The starting design was a 92-residue minibinder set against WtpC, the ATP-binding protein of a molybdate/tungstate importer from Methanocorpusculaceae.

Target sequence: MIEVTDLRHGVLSIPALSIPPGLTVVSGKNGAGKTTLLKICSGITLPDSGSVSIDGLSPRLQNVGYVSEFPDRHLLFPIVFEEIASSLRFAKIPQAKIEENVLQTAEEAGITHLLDRECRTLSGGEKMLVGITAAIVHDPVLLVLDEPDSHLDPETVEDLRSFIASRNISYVMWSSHSFSLRQKADFEVRL

Starting design: DKLKEMLDNVMAKILSFMPFKNEEKFKKLDKIFDDIKNKKDAKKQAKEIKKNFDKIVKKLVKAINDDDDDDDDDDLEKLLKQLMKGVIEKLN

Predicted starting complex, target first:
Amino acid sequence: MIEVTDLRHGVLSIPALSIPPGLTVVSGKNGAGKTTLLKICSGITLPDSGSVSIDGLSPRLQNVGYVSEFPDRHLLFPIVFEEIASSLRFAKIPQAKIEENVLQTAEEAGITHLLDRECRTLSGGEKMLVGITAAIVHDPVLLVLDEPDSHLDPETVEDLRSFIASRNISYVMWSSHSFSLRQKADFEVRL
Amino acid sequence: DKLKEMLDNVMAKILSFMPFKNEEKFKKLDKIFDDIKNKKDAKKQAKEIKKNFDKIVKKLVKAINDDDDDDDDDDLEKLLKQLMKGVIEKLN
């Protein structure tokens, strides 16, 4: 369970929230605190008060993957392979194992053909797929996605949902305005 | 706003690959990013990063590997330089 206790940060105020394993859709109007909640659950932002636990551990002690809404702001390495591999560089894994994991995950995501490309040459949708692949390659307990669907057609969104589901990640938090995605979620947080 | 988001993404990547996590390391990381983010606007934040690039990278290396710095510091420094260069290049 993800447990949110007496959480306060700016406009965000959540006295208690328990999130079960599976896909959780976070919904609400712009400015309601969706991005803030996602960043707190990712450990990026410390709340003004209160706490979050993920299976009894603080977010910073858990393996969390985070994907921001704007992939141009998220893809910070020049080559796709290096962007995805960056999440594995300090795990003290042999280079051959890093390459194997990147290739395997890229194949599952359908982006093997992009690995040698410069990130700046990718479409918005391709950049989002690369960002998600980089966040998944280290097998996170929690994957956090901030409106990944805002610039994608519905078929691509469904492909992403299906790919993420195939990875058996314990918790997926996906902020979205999509009604169809909310209907496929295991849980919903309305802000 | 764009720069703050990219710095949050840098923090997310550091948290994802940091091998030995503890509260003292988190506090050091928070201070490094807060010192940049406390500048009044994105132009001043960008100037802080560009002016102090090598110093910021070395502070990040030290915050991540403060107890033992033999084999991993050079590889970590290279990775963090690439990451921070990615931030600078997107400011244009």

The binder's first helix lay across the target, with E5 and D8 paired with target K39, and K13 with target E83. The following loop and second helix met target R60 and L61 through K21, F26 and D30. The fourth helix rested L76, L79, L83 and V87 on a nonpolar patch formed by target L76, F77 and F90.

All structures and outcomes here were computed, and none was measured in an assay. Substitutions always refer to the binder, and each mutant was compared with its parent, the best design up to that point.

## Mutant 1: D30E

D30E moved predicted binding downward. In the second helix, D30 had formed a salt bridge with target R60, whereas glutamate found no stable partner. Since the charge was unchanged, the extra methylene probably carried the carboxylate out of position. The starting design remained the parent.

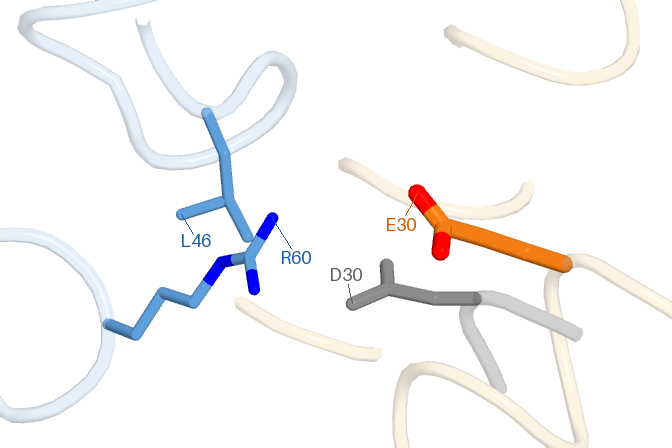
D30E near target L46 and R60, with the old side chain in gray, the new one in orange and target residues in blue. Throughout, dashed lines are the polar contacts of just the one model drawn; the text goes by what most predictions agree on, which may be fewer bonds.

## Mutant 2: K2E+L76Y+G86Y

K2E+L76Y+G86Y was predicted to come out behind the parent. In the fourth helix, Y76 added a hydrogen bond to the backbone of target F90, and Y86 reached target L76 and P78. In the first helix, however, E2 only grazed target R73, and binder N9 lost its hydrogen bond to target S68. The larger rings may have shifted the binder, though no substitution could be blamed individually.

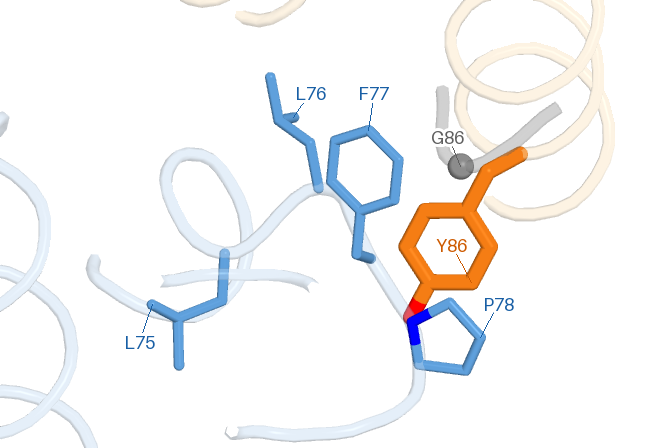
G86Y beside target L75, L76, F77 and P78.

## Mutant 3: K2E+K21L+L76A

With K2E+K21L+L76A, modelled target engagement was reduced. E2 still lay against target R73, but A76 no longer reached target F90. In the loop, K21 had hydrogen-bonded to the backbone of target R60 and Q62 and leaned on target L61. Leucine, which has no side-chain donor, kept none of this. Either loss could have contributed.

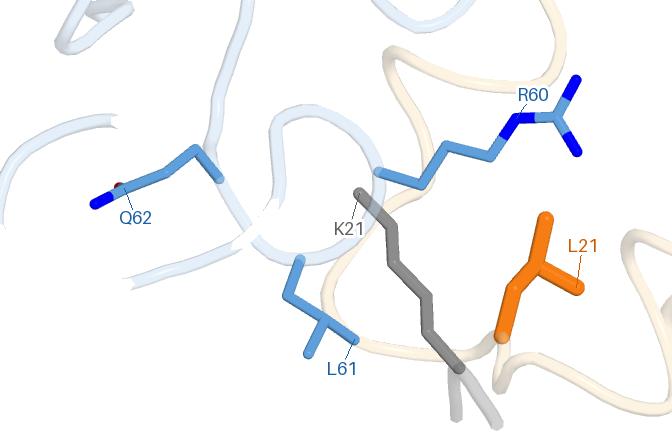
K21L with target R60, L61 and Q62.

## Mutant 4: D8E+K21H+L83M

For D8E+K21H+L83M, the predicted direction was downward. E8 preserved the salt bridge with target K39, and M83 added target F90 to the leucine's contacts with target L76 and F77. The shorter H21 gave up the lysine's backbone hydrogen bonds and merely brushed target L61. That was a plausible cause, although the substitutions were not separated here.

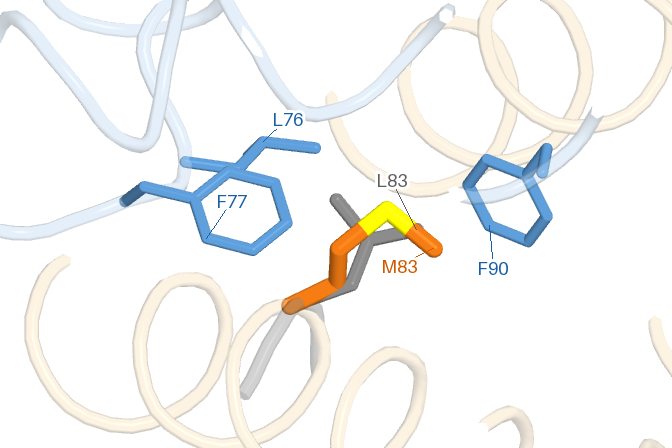
L83M with target L76, F77 and F90.

## Mutant 5: K13Y

If tested, K13Y would be expected to trail the parent. From the first helix, K13 had lain against target F77, formed a salt bridge with target E83 and hydrogen-bonded to target S86. Tyrosine made hydrogen bonds to target E83 and the backbone of target H74, and touched target L76 and S86. These neutral contacts apparently could not replace the charge pair.

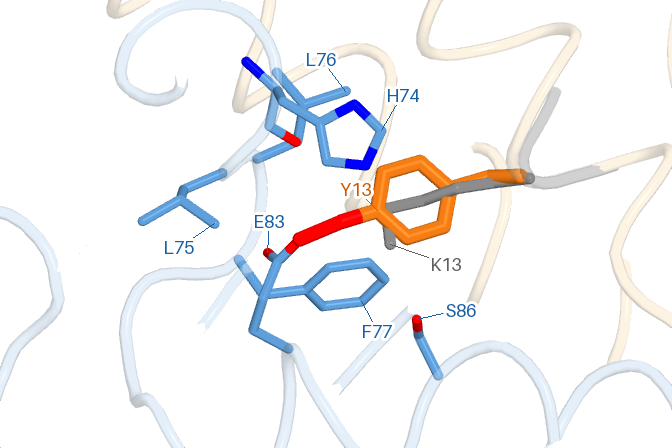
K13Y among target H74, L76, F77, E83 and S86.

## Mutant 6: K13S

K13S lowered computed engagement relative to the parent. Serine was too short to hold any of the lysine's partners, and a new contact between binder V10 and target L76 did not compensate. With a large and a small neutral residue both falling short, position 13 seemed to need a positive charge within reach of target E83.

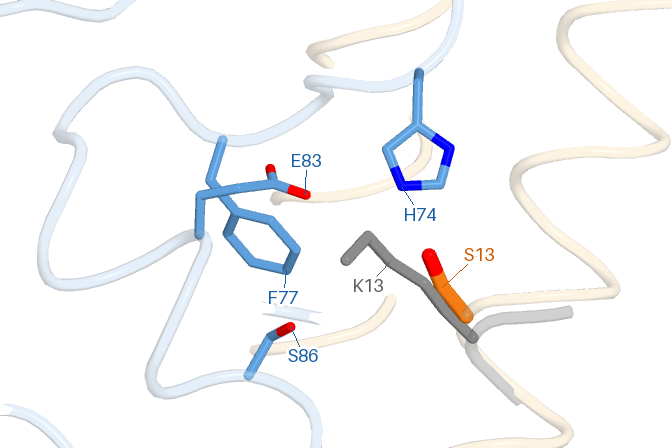
K13S facing target H74, F77, E83 and S86.

## Mutant 7: L83I

L83I left predicted binding about where it was. Isoleucine kept the contact with target F77 but let go of target L76, as did binder V87 and K90. The site thus appeared to tolerate a differently branched hydrocarbon, even with thinner packing. The substitution was not carried forward.

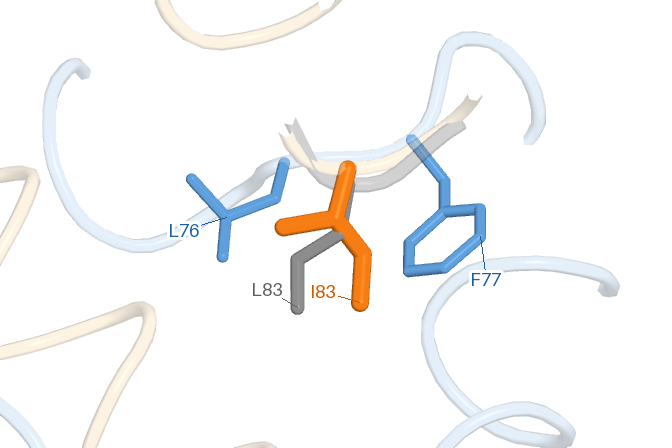
L83I next to target L76 and F77.

## Mutant 8: D8W+K13Y+F17Q

D8W+K13Y+F17Q was predicted to fall far behind the parent. The complex could not be modelled with confidence, so no new contacts could be assigned. The substitutions removed the first-helix charges that had paired with target K39 and E83, along with the ring that had rested on target F90. Their combined removal may have left that helix poorly anchored.

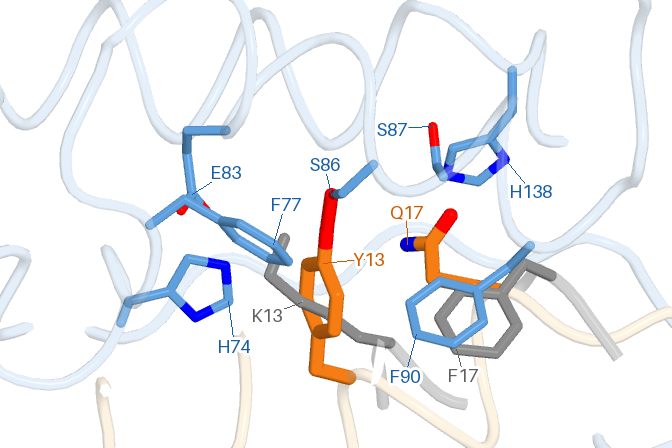
K13Y and F17Q with target F77, E83, S86, F90 and H138.

## Mutant 9: D8V+F17R+L79Y

D8V+F17R+L79Y sharply reduced modelled engagement. V8 touched target K39, I44 and Y66 but could form no salt bridge. R17 spread across target S87, L88, F90, A91 and H138, bringing a charge to a surface with no acidic partner among those residues. Y79 kept target R89 but lost the leucine's packing on target F77 and F90. Wider contact at positions 8 and 17 was apparently no remedy for mismatched chemistry.

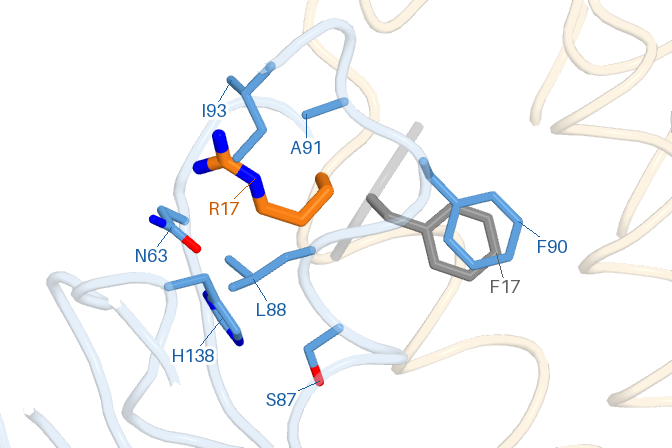
F17R against target S87, L88, F90, A91 and H138.

## Mutant 10: D8N

The predicted trend for D8N was downward. Asparagine, nearly the same size as aspartate, stayed against target I44 but lost the salt bridge with target K39. This close comparison suggested that the negative charge itself mattered at position 8.

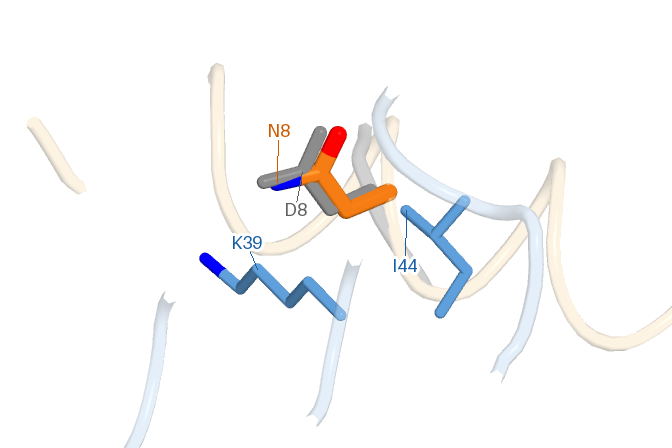
D8N beside target K39 and I44.

## Mutant 11: E5A+A12M+D75E

E5A+A12M+D75E was expected to finish level with the parent. A5 gave up the salt bridge with target K39, while M12 extended the alanine's packing on target I44 and Y66 to include target S42 and V64. Position 75 made no lasting contact in either form. A gain may have offset a loss, or each change may have mattered little. The starting design was still the parent.

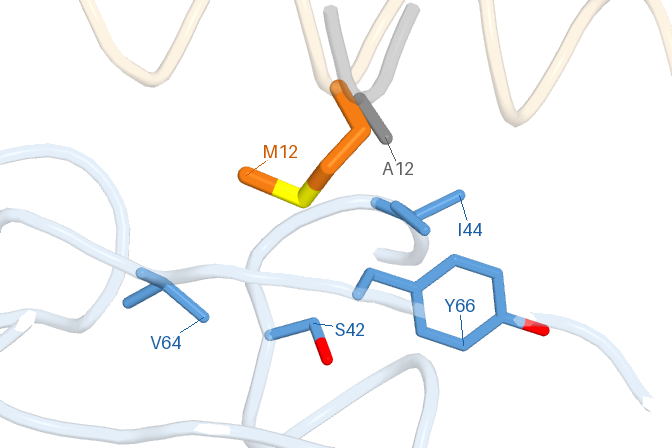
A12M with target S42, I44, V64 and Y66.

## Mutant 12: L83E

Computed engagement dropped steeply with L83E. The glutamate still touched target F77 but lost target L76. Isoleucine had lost the same contact without evident cost, so the likelier explanation was the penalty for stripping water from a carboxylate beside a nonpolar patch.

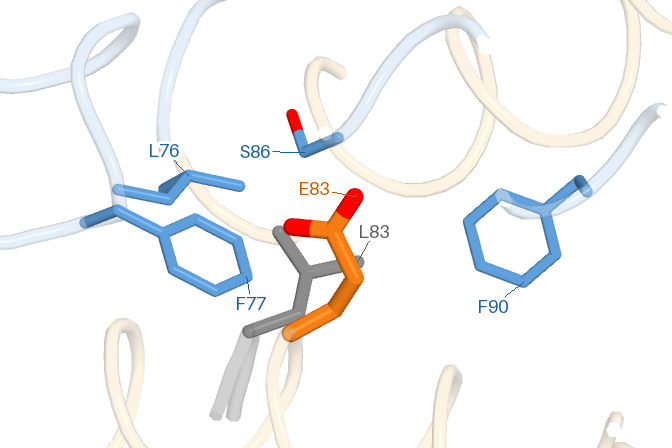
L83E near target L76, F77, S86 and F90.

## Mutant 13: S16A+F17G+D72H

S16A+F17G+D72H moved predicted binding upward. Late in the first helix, A16 settled against target H138, which serine had only skimmed. G17 gave up the ring contact with target F90 but formed a backbone-to-backbone hydrogen bond with target A91. In the loop, H72 lost the aspartate's salt bridge with target K92.

Smaller side chains may have let the helix approach more closely, though none of the substitutions was tried alone. All three were carried forward in the new parent.

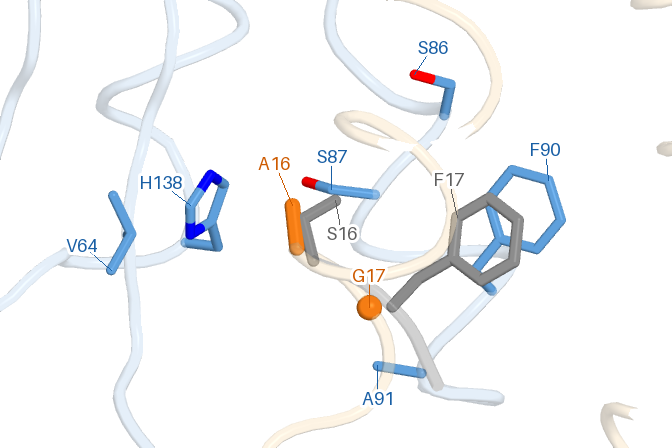
F17G and S16A with target V64, S87, F90, A91 and H138.

## Mutant 14: E5W+M6V+F26D

E5W+M6V+F26D was predicted to rank below the new parent. W5 still lay on target R73, but V6 scarcely reached target R73 and L76, where methionine had packed. D26 stayed against target R60 without forming a salt bridge. Binder N9 also lost its hydrogen bonds to target S68 and the backbone of target R73, suggesting that the start of the first helix had loosened.

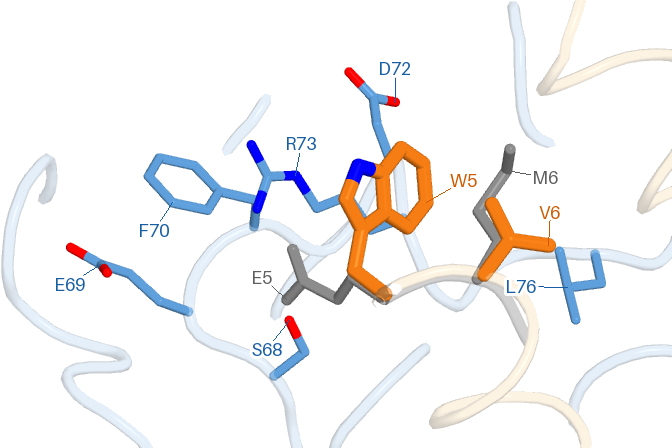
E5W and M6V near target S68, F70, R73 and L76.

## Mutant 15: M6L

With M6L, modelled engagement was comparable to the parent's. Leucine retained target R73 but not target L76, and binder E5 gained a hydrogen bond to target S68. The methionine's longer reach appeared dispensable, and the parent was kept.

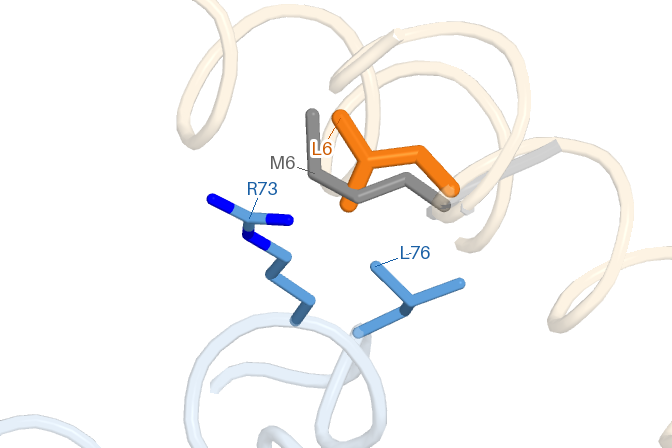
M6L beside target R73 and L76.

## Mutant 16: L83Y

L83Y sent predicted binding downward. In this parent, binder L83 touched target L76, F77 and F90. Tyrosine kept them all and added a hydrogen bond to target S86, yet binder M6 and K90 lost contact with target L76. The rigid, polar-tipped ring may have fitted only at its neighbors' expense.

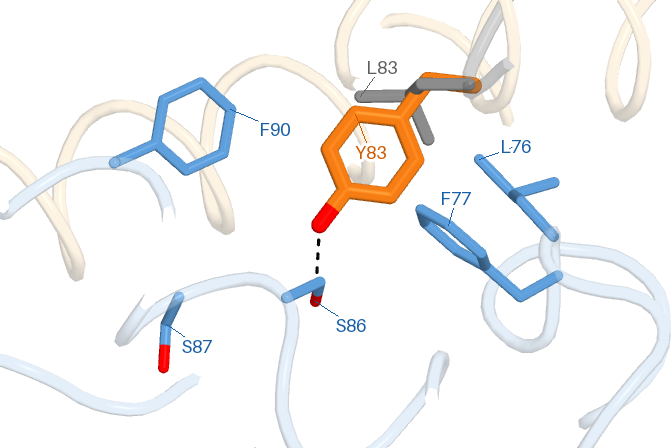
L83Y with target L76, F77, S86 and F90.

## Mutant 17: L83M

If tested, L83M would be expected to come out ahead of the parent. Methionine met the same target residues as leucine, L76, F77 and F90, so its partners alone did not explain the gain. Its flexible, unbranched chain may have fitted the patch better. Elsewhere, binder E5 gained a hydrogen bond to target Y66, and binder L15 regained target R60.

The substitution was retained. Its earlier appearance in mutant 4, on a different parent and alongside D8E+K21H, showed how a combination can conceal a useful change.

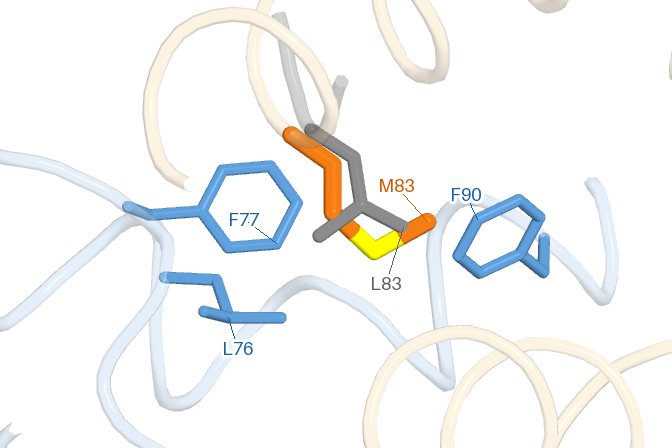
L83M among target L76, F77 and F90.

## The final design and its target

The best design overall carried S16A+F17G+D72H+L83M. It was predicted to bind far better than the starting design, with a confidently modelled interface.

Final design: DKLKEMLDNVMAKILAGMPFKNEEKFKKLDKIFDDIKNKKDAKKQAKEIKKNFDKIVKKLVKAINDDDDDDHDDDLEKLLKQMMKGVIEKLN

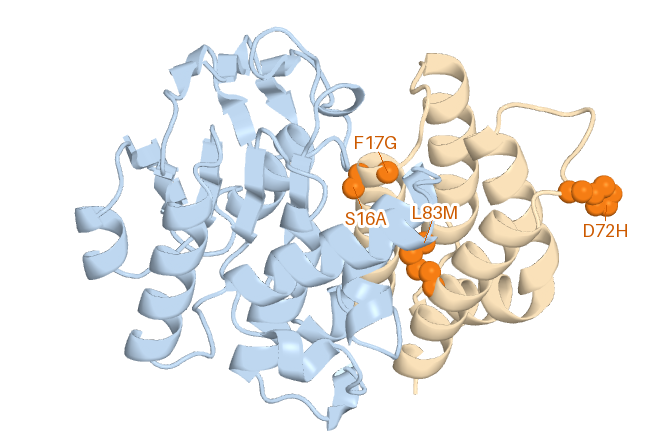
The final complex, with the target in pale blue, the binder in pale orange and side chains that differ from the start as orange spheres.

The predictions favored a binder with well-placed charges around a nonpolar patch. Single substitutions supported an acid at binder position 8 for target K39, lysine at 13 for target E83, and aspartate over glutamate at 30 for target R60. Lysine at 21, bonding to the backbone of target R60, also looked worth keeping, although it was changed only in combinations.

Against target L76, F77 and F90, the predictions favored aliphatic side chains. Methionine was preferred at binder position 83, where leucine and isoleucine were serviceable, and binder L76, L79 and V87 completed the packing. Small residues at 16 and 17 suited the surface at target H138 and A91, on the evidence of a joint change, while position 6 accepted methionine or leucine.

The changes to avoid, by these predictions, were neutralizing position 8 or 13, lengthening the acid at 30, and placing a carboxylate or a tyrosine at 83. Extra contacts were no assurance of better predicted binding when they came at the cost of an existing charge pair or neighboring packing.